A minibinder for NADH-quinone oxidoreductase subunit C

The surface this binder covers on NADH-quinone oxidoreductase subunit C, from Planctomycetia, combines a patch of beta strands and a loop with a neighbouring helical region. The binder has 72 residues and meets it with one helix and three strands. Every structure and binding outcome here comes from computation rather than experiment.

Target sequence: MFSPTFEFSLLEQQLPGGSVRLVEATTGDSWIELKSHALRQACQLLRDHQDCQFNVLSDLTAVDWFSPAGKKPVIADPRFEVVYHLLSLSRRQTLTLKVILPRPGGDELSKDAELPEIPSIADLWLAANWHEREAFDMFGIRFKGHPDLRRILCPEDWEGYPLRKDYEFPLEYHGIRGR

Starting binder: GEEEEYEKDKEEAIKIVKELFEKYPDEYVEFIAHLISKLPKGKYYINPIKEGDKYYVYFKKGNRFDIIEIER

Co-folded model of the target and the binder:
């Protein structure tokens, strides 16, 4: 199991107090949790510092912790998590970052108003461009500063965000019946 | 068992990434590999990487990963 204690110490020294936390896992890899306002500075340091060199964003995913009505919550407060998997090719080392975003209760389909927002890192790793579009398309998470934030998998006129836990698929789309 | 299956899947992943680089422009290969990794029956994640003139496959299954340099 991997614990990123060096990377955490580096970030803790350089980031605003309280913006970074090391989360030690009992199974699997530990991760670094960041406040959204510190994400860009953290990513810049992790990419560029000579002892880090995390030059690849290998994956960017979102997780919806909402529990539908009638189901037991996994966690007390519903939230989104944006999970970043970084890789240093030269050091053959991985790193997991997580940013927690608020997720208000579940019937809001407003496409542009009050979506949770996180800074874009598309200028740091080119792969983030389409990863961020995927998360926006599927979960309705906005990426501030993204150069072209628009849907990439759903049609442009698709209503809502299909990987949210409270999403209901339409019975019909453009006259075509579905389930 | 599990070790043989892991190595078989890794060789399959290398083959897939090589075929993608032959078939598609480099800038699309990472996105296509990502979509393949997300298929409902997917067993592992693959991430093709181009760094300068060198090409790699990042292969991840469960908590294990390998990085394999490949020839284009």
């Amino acid at each position: 199991m991997f614990s990123p204690t060096f990377e955490f110490s580096l970030l803790e020294q350089q980031l605003p107090g309280g913006s970074v936390r090391l989360v030690e896992a009992t199974t699997g890899d530990s991760w670094i949790e960041l406040k959204s306002h510190a994400l860009r500075q953290a990513c810049q340091l992790l990419r560029d510092h000579q002892d880090c060199q995390f030059n690849v964003l290998s994956d960017l995913t979102a997780v919806d912790w909402f529990s539908p009505a009638g189901k037991k919550p996994v966690i007390a407060d519903p939230r989104f998590e944006v999970v970043y998997h970084l890789l240093s090719l030269s050091r053959r080392q991985t790193l997991t970052l997580k940013v927690i975003l608020p997720r208000p209760g579940g019937d809001e389909l407003s496409k542009d108003a009050e979506l949770p927002e996180i800074p874009s890192i598309a200028d740091l790793w080119l792969a983030a461009n389409w990863h961020e579009r995927e998360a926006f398309d599927m979960f309705g998470i906005r990426f501030k500063g993204h150069p072209d934030l628009r849907r990439i998998l759903c049609p442009e006129d698709w209503e809502g965000y299909p990987l949210r836990k409270d999403y209901e698929f339409p019975l019909e789309y453009h006259g075509i019946r579905g389930r | 068992g599990e070790e043989e299956e892991y190595e078989k899947d890794k060789e399959e992943a290398i083959k897939i990434v090589k075929e993608l680089f032959e078939k598609y422009p480099d800038e699309y290969v990472e996105f296509i590999a990502h979509l393949i990794s997300k298929l409902p029956k997917g067993k592992y994640y693959i991430n093709p990487i181009k760094e300068g003139d060198k090409y790699y496959v990042y292969f991840k299954k469960g908590n294990r990963f390998d990085i394999i340099e490949i020839e284009r």

The binder's second helix lies against target W130, E134, I152 and D59, while its strands cover target N55, V56, S58, L87, L89, R92 and T94. Replacements always refer to the binder. Each design is made from the baseline, the best design so far, which is initially the starting binder.

Design 1 is N47Y+N63Q. Binder N47, on the first strand, rests on target S58 and hydrogen-bonds to its backbone; loop residue N63 has no steady contact. The variant is predicted to be a hit comparable to the baseline, which stays. Y47 lies against target V56 and S58 and bonds to the L57 backbone, Q63 grazes target G28 and D29, and binder Y58 gains target T94. Trading one backbone hydrogen bond for another may explain the even result.

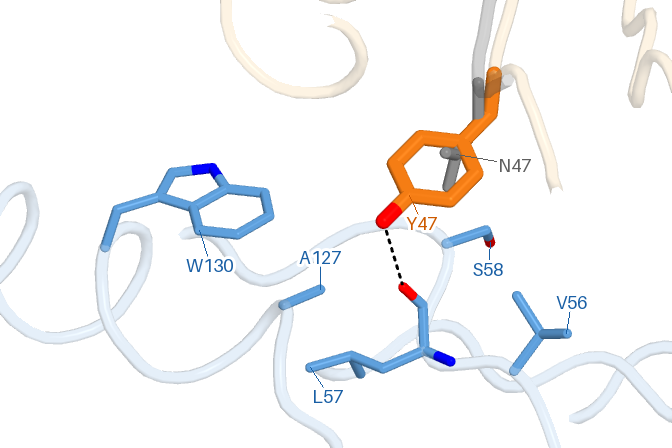
N47Y near target V56, L57, S58 and W130, with the old side chain gray, the new one orange and target residues blue. Here and below, any dashes link polar atoms that lie close in one sampled model; some don't hold up in repeat predictions, and the text doesn't count them.

Design 2 is F31L+N63I. Binder F31, on the second helix, sits against target W130 and I152, whereas N63 makes no lasting contact. The predicted effect on binding is strongly unfavorable, and the model cannot place the binder with confidence. Leucine is hydrophobic but lacks a flat ring to lay against tryptophan, making it the likelier cause, though N63I is not excluded.

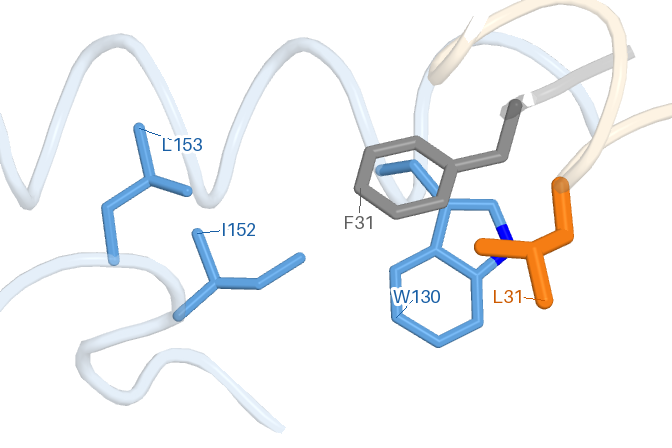
F31L beside target W130, I152 and L153.

Design 3 is E30Q+Y58F. Binder E30, on the second helix, leans on target W130, and Y58, on the second strand, covers target S58 and L87. What this variant does to predicted binding is improve it, and it becomes the baseline. Q30 keeps W130, while F58 keeps both partners and adds T94. Shedding a charge and a hydroxyl may make these side chains easier to bury, but their contributions cannot be separated.

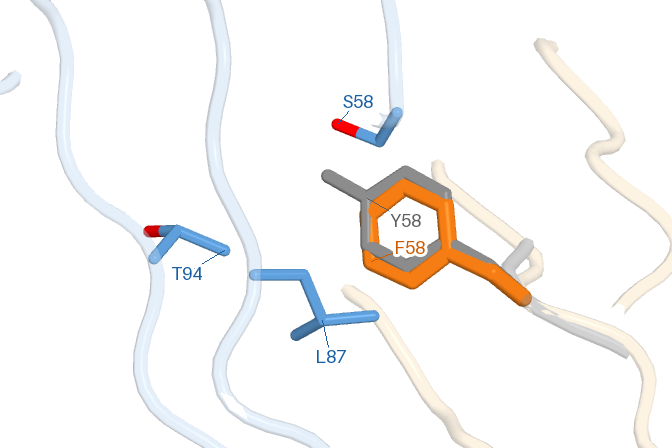
Y58F among target S58, L87 and T94.

Design 4 is F31Y+E51Q+F65H. Binder F31 touches target W130 and I152. E51, on the first strand, hydrogen-bonds to target N55 and contacts L89; F65, on the third, now lies over target R92 and T94. Carrying these replacements, the binder forms a far weaker modelled interaction than the baseline, with no reliable pose. Both phenylalanines become more polar, which may suit their packing roles poorly.

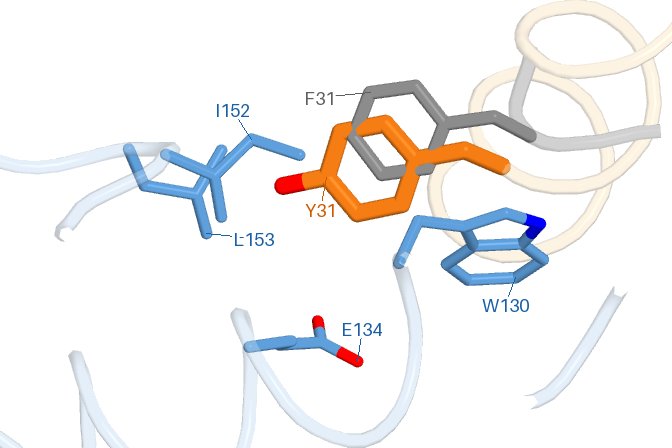
F31Y with target W130, E134, I152 and L153.

Design 5 is E51A+F65L, replacing the binder residues that meet target N55 and L89, and R92 and T94, respectively. The variant is expected to bind much more weakly than the baseline, and its position on the target is uncertain. Alanine probably falls short of N55 and L89, and leucine offers less flat surface than phenylalanine. Either loss could matter.

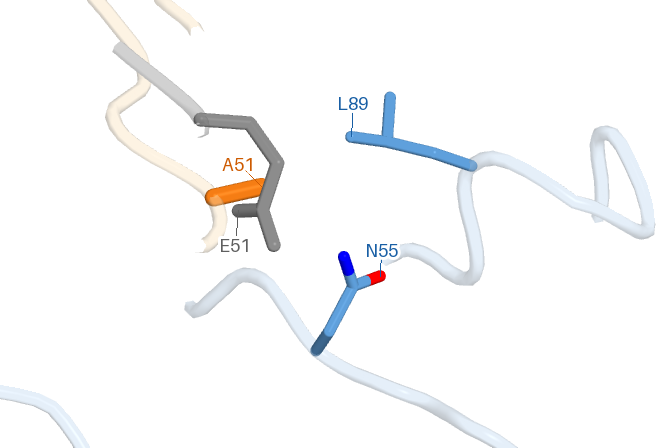
E51A next to target N55 and L89.

Design 6 is Y45Q+Y56W+F58S. On the binder's strands, Y45 bonds to the target S58 backbone and rests on D59, Y56 touches target L89, and F58 covers target S58, L87 and T94. This binder is a far weaker predicted hit than the baseline and has no dependable placement. Removing two rings while enlarging a third plausibly spoils the fit between the sheets.

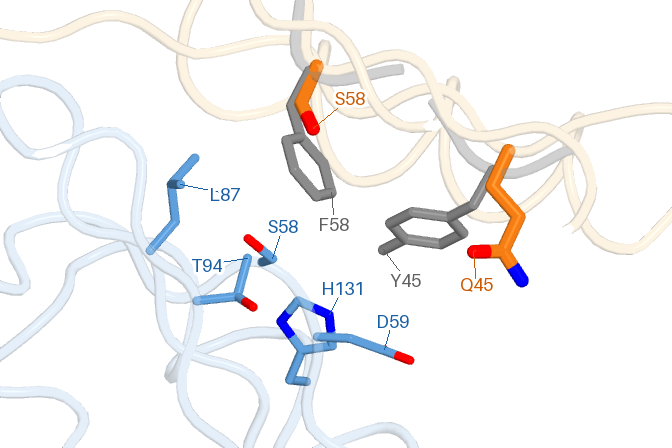
F58S and Y45Q with target S58, D59, L87, T94 and H131.

Design 7 is N47I+I49A+F58W. Binder N47 bonds to the target S58 backbone, its strand neighbour I49 contacts target V56 and L89, and F58 lies over target S58, L87 and T94. The computed effect on binding is very unfavorable, leaving the pose unresolved. Alanine may open a gap in the hydrophobic patch while tryptophan crowds it nearby.

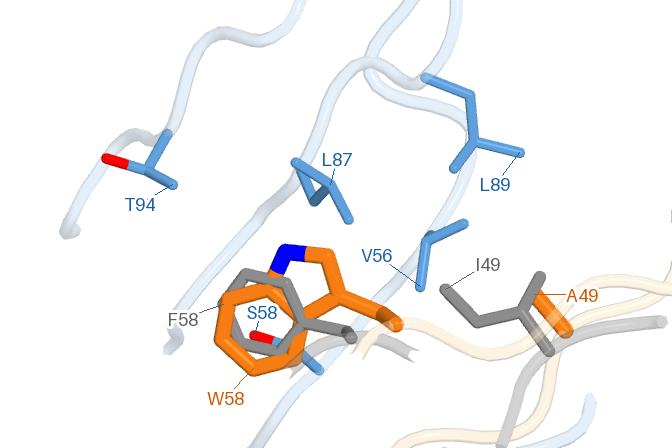
F58W and I49A facing target V56, S58, L87, L89 and T94.

Design 8 is F31L+K38E. Binder F31 meets target W130 and I152, and K38, farther along the helix, forms a salt bridge with target D59. The pair sharply reduces predicted binding relative to the baseline, and no trustworthy complex emerges. Besides the loss of the ring, glutamate puts a negative charge where it would probably repel D59.

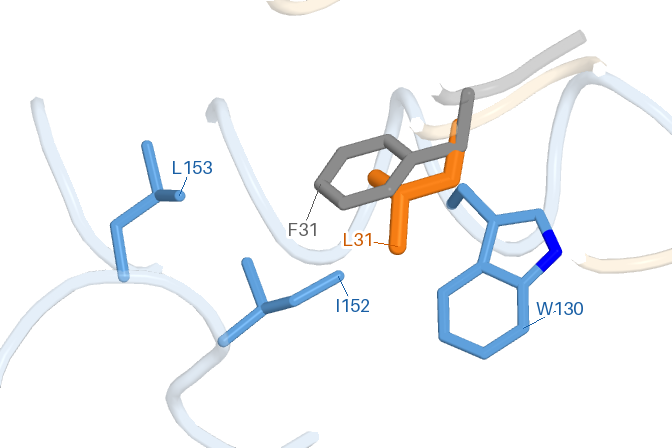
F31L near target W130, I152 and L153.

Design 9 is F31I+I49Y+F58Q. These hydrophobic binder residues contact, in turn, target W130 and I152; V56 and L89; and S58, L87 and T94. With these replacements, the modelled interaction is much weaker than the baseline's, and the docking is uncertain. Shape or polarity changes on the helix and two strands at once, so no single cause stands out.

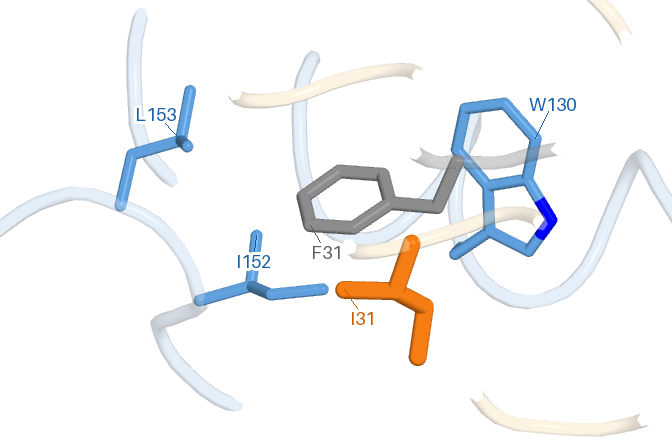
F31I alongside target W130, I152 and L153.

Design 10 is Y45R+F65A. Binder Y45 engages the target S58 backbone and D59, and F65 spans target R92 and T94. Predicted binding falls far below the baseline, without a convincing pose. Arginine could in principle pair with D59, but any such benefit apparently fails to offset the loss of two aromatic rings.

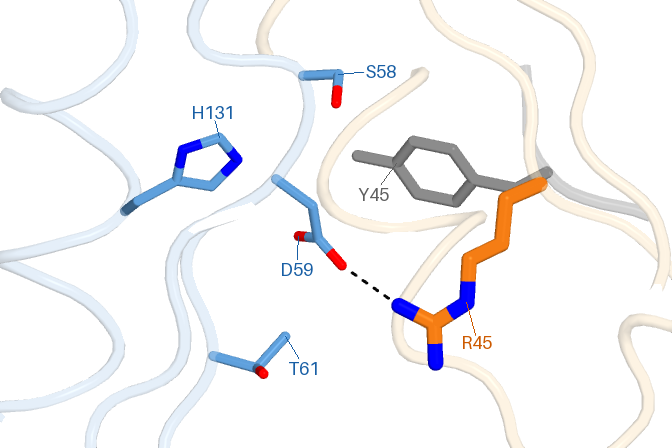
Y45R with target S58, D59, T61 and H131.

Design 11 is H34L+F58L. Binder H34, on the second helix, now nestles against target W130, H131 and E134, hydrogen-bonding to E134; F58 covers target S58, L87 and T94. The variant is a much weaker computed hit than the baseline and cannot be placed reliably. Leucine has no way to bond to E134, and at position 58 it may fill the space less well.

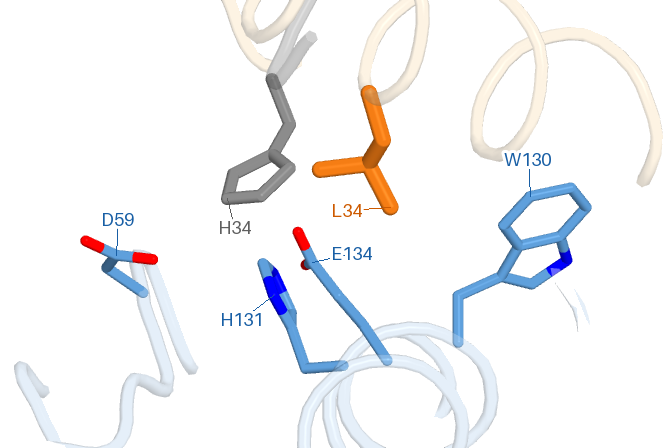
H34L among target D59, W130, H131 and E134.

Design 12 is H34M+I49G+I67L. Binder H34 bonds to target E134, and I49 touches target V56 and L89. I67, on the third strand, contacts target L87, L89 and R92 and makes a backbone hydrogen bond to R92. The effect on predicted binding is heavily unfavorable, with no credible pose. Methionine is a poor partner for a carboxylate, and glycine removes a side chain and may loosen the strand.

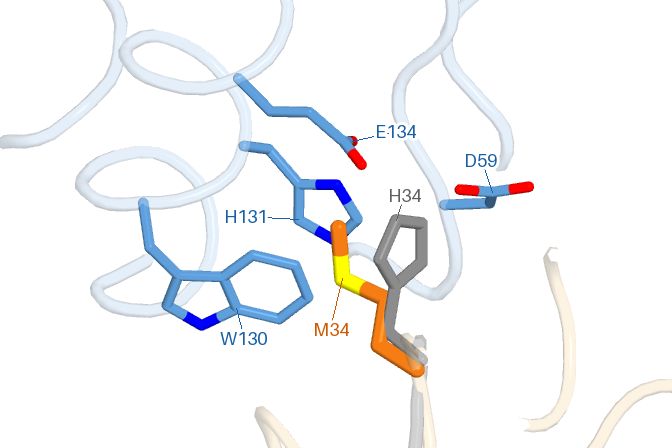
H34M, laid onto the earlier design's pose, with target D59, W130, H131 and E134.

Design 13 is F31L+H34F. Both binder residues press on target W130, with F31 also reaching I152 and H34 reaching H131 and E134. The replacements reduce predicted binding relative to the baseline, and the pose is again doubtful. Phenylalanine keeps a ring at 34 but cannot hydrogen-bond to E134. No contacts are available to explain why the drop is milder than in the other F31L designs.

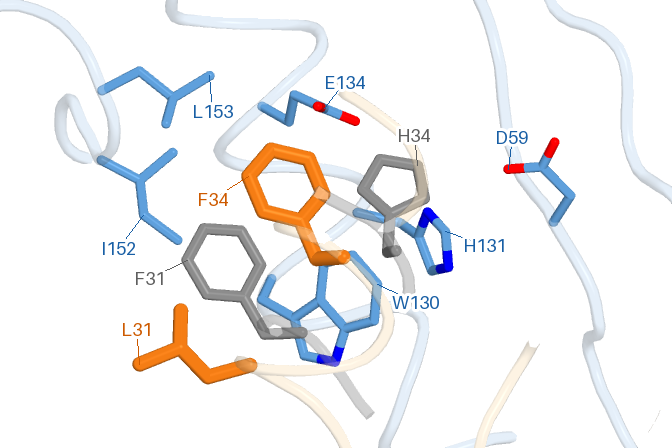
H34F and F31L, laid onto the earlier design's pose, with target D59, W130, H131, E134, I152 and L153.

Design 14 is Q30P+F65I. Binder Q30 leans on target W130, and F65 on target R92 and T94. Carrying both replacements, the binder is predicted to interact far more weakly than the baseline and finds no clear position. Proline may distort the helix, and isoleucine may cover R92 and T94 less well than a ring.

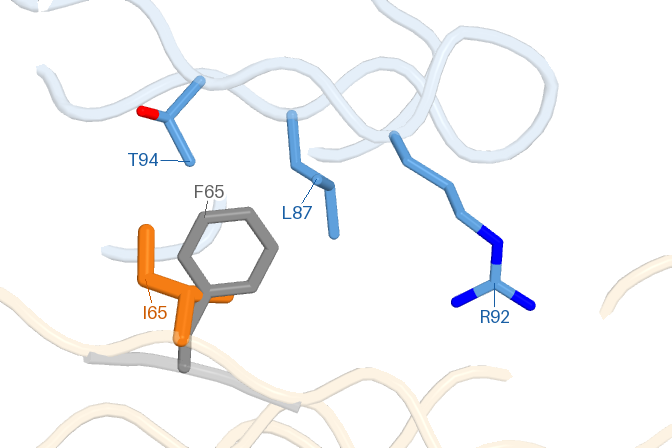
F65I beside target L87, R92 and T94.

Design 15 is L39S+E51W. Binder L39 sits in a loop without stable target contact; E51 bonds to target N55 and touches L89. The variant is expected to bind more strongly than the baseline and replaces it, adding to E30Q+Y58F. S39 also lacks steady contact, while W51 gives up the hydrogen bond and lies against N55 and L89. Its broad ring is the more direct explanation, although an indirect effect of S39 remains possible.

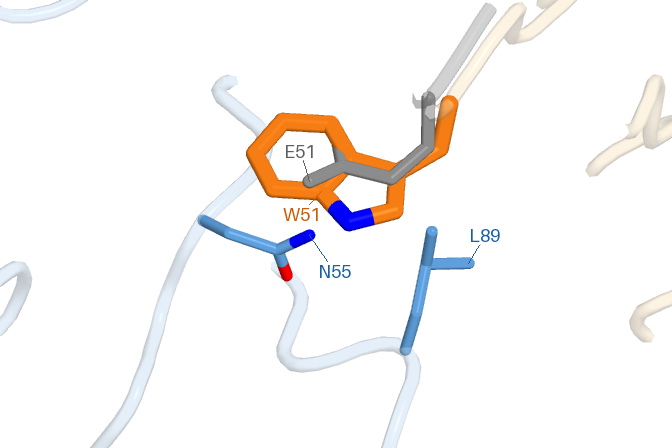
E51W against target N55 and L89.

Design 16 is K38Y+I67V. Binder K38 pairs with target D59, and I67 contacts target L87, L89 and R92, including the backbone bond to R92. This binder is a weaker predicted hit than the baseline, which stays. Y38 touches and hydrogen-bonds to D59, but the salt bridge is gone. V67 retains L87 and R92, losing L89 and the backbone bond. Elsewhere, binder L35 gains target L153, Y45 gains packing on target S58, and H34 loses target H131. The lost polar links may outweigh the added packing.

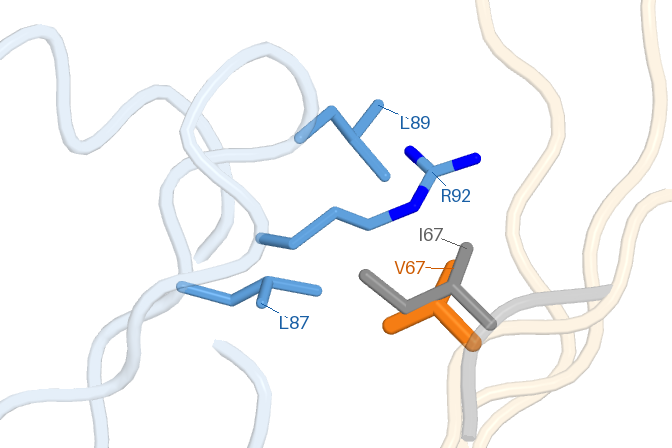
I67V near target L87, L89 and R92.

Design 17 is N47V+N63V+I67V. Binder N47 bonds to the target S58 backbone, N63 now brushes target G28, and I67 meets target L87, L89 and R92. The computed effect on binding is favorable, and this becomes the baseline. V47 rests on S58 without the hydrogen bond, V63 only skims G28, and binder Q30 gains a bond to the target L57 backbone. V67 again loses L89 but keeps the backbone bond to R92. Valine's preference for strands may help at 47, though no replacement is isolated. Since I67V appears in both designs, K38Y is the likelier liability in design 16.

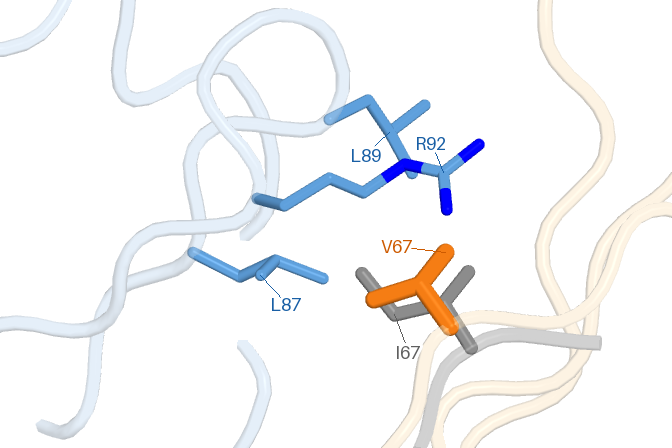
I67V with target L87, L89 and R92.

Design 17 is the best overall, carrying E30Q+L39S+N47V+E51W+Y58F+N63V+I67V. It has a confidently modelled interface and is predicted to bind far better than the starting binder.

Final binder: GEEEEYEKDKEEAIKIVKELFEKYPDEYVQFIAHLISKSPKGKYYIVPIKWGDKYYVFFKKGVRFDVIEIER

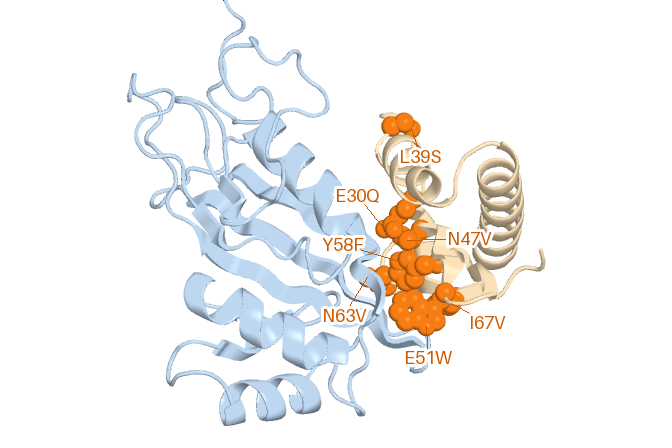
The final complex, with the target pale blue, the binder pale orange and side chains that differ from the start as orange spheres.

On the binder's helix, the predictions favor F31 against target W130 and I152, H34 as a ring that can hydrogen-bond to target E134, and a positive K38 opposite target D59. Neutral Q30 fits beside W130 and can reach the L57 backbone.

On the strands, they favor a largely hydrophobic face: Y45 bonding to target S58 and D59, I49 over V56 and L89, W51 over N55 and L89, Y56 on L89, F58 across S58, L87 and T94, and F65 over R92 and T94. Binder position 47 accepts varied side chains, and valine serves at 67, where the best design keeps the backbone bond to target R92.

The predictions argue against replacing binder F31, H34, Y45 or F65, removing the charge at 38, stripping the side chain at 49, putting proline at 30, or exchanging F58 for a non-aromatic residue or tryptophan. Because every design combines replacements, these preferences are inferences from combinations rather than separate verdicts on each position.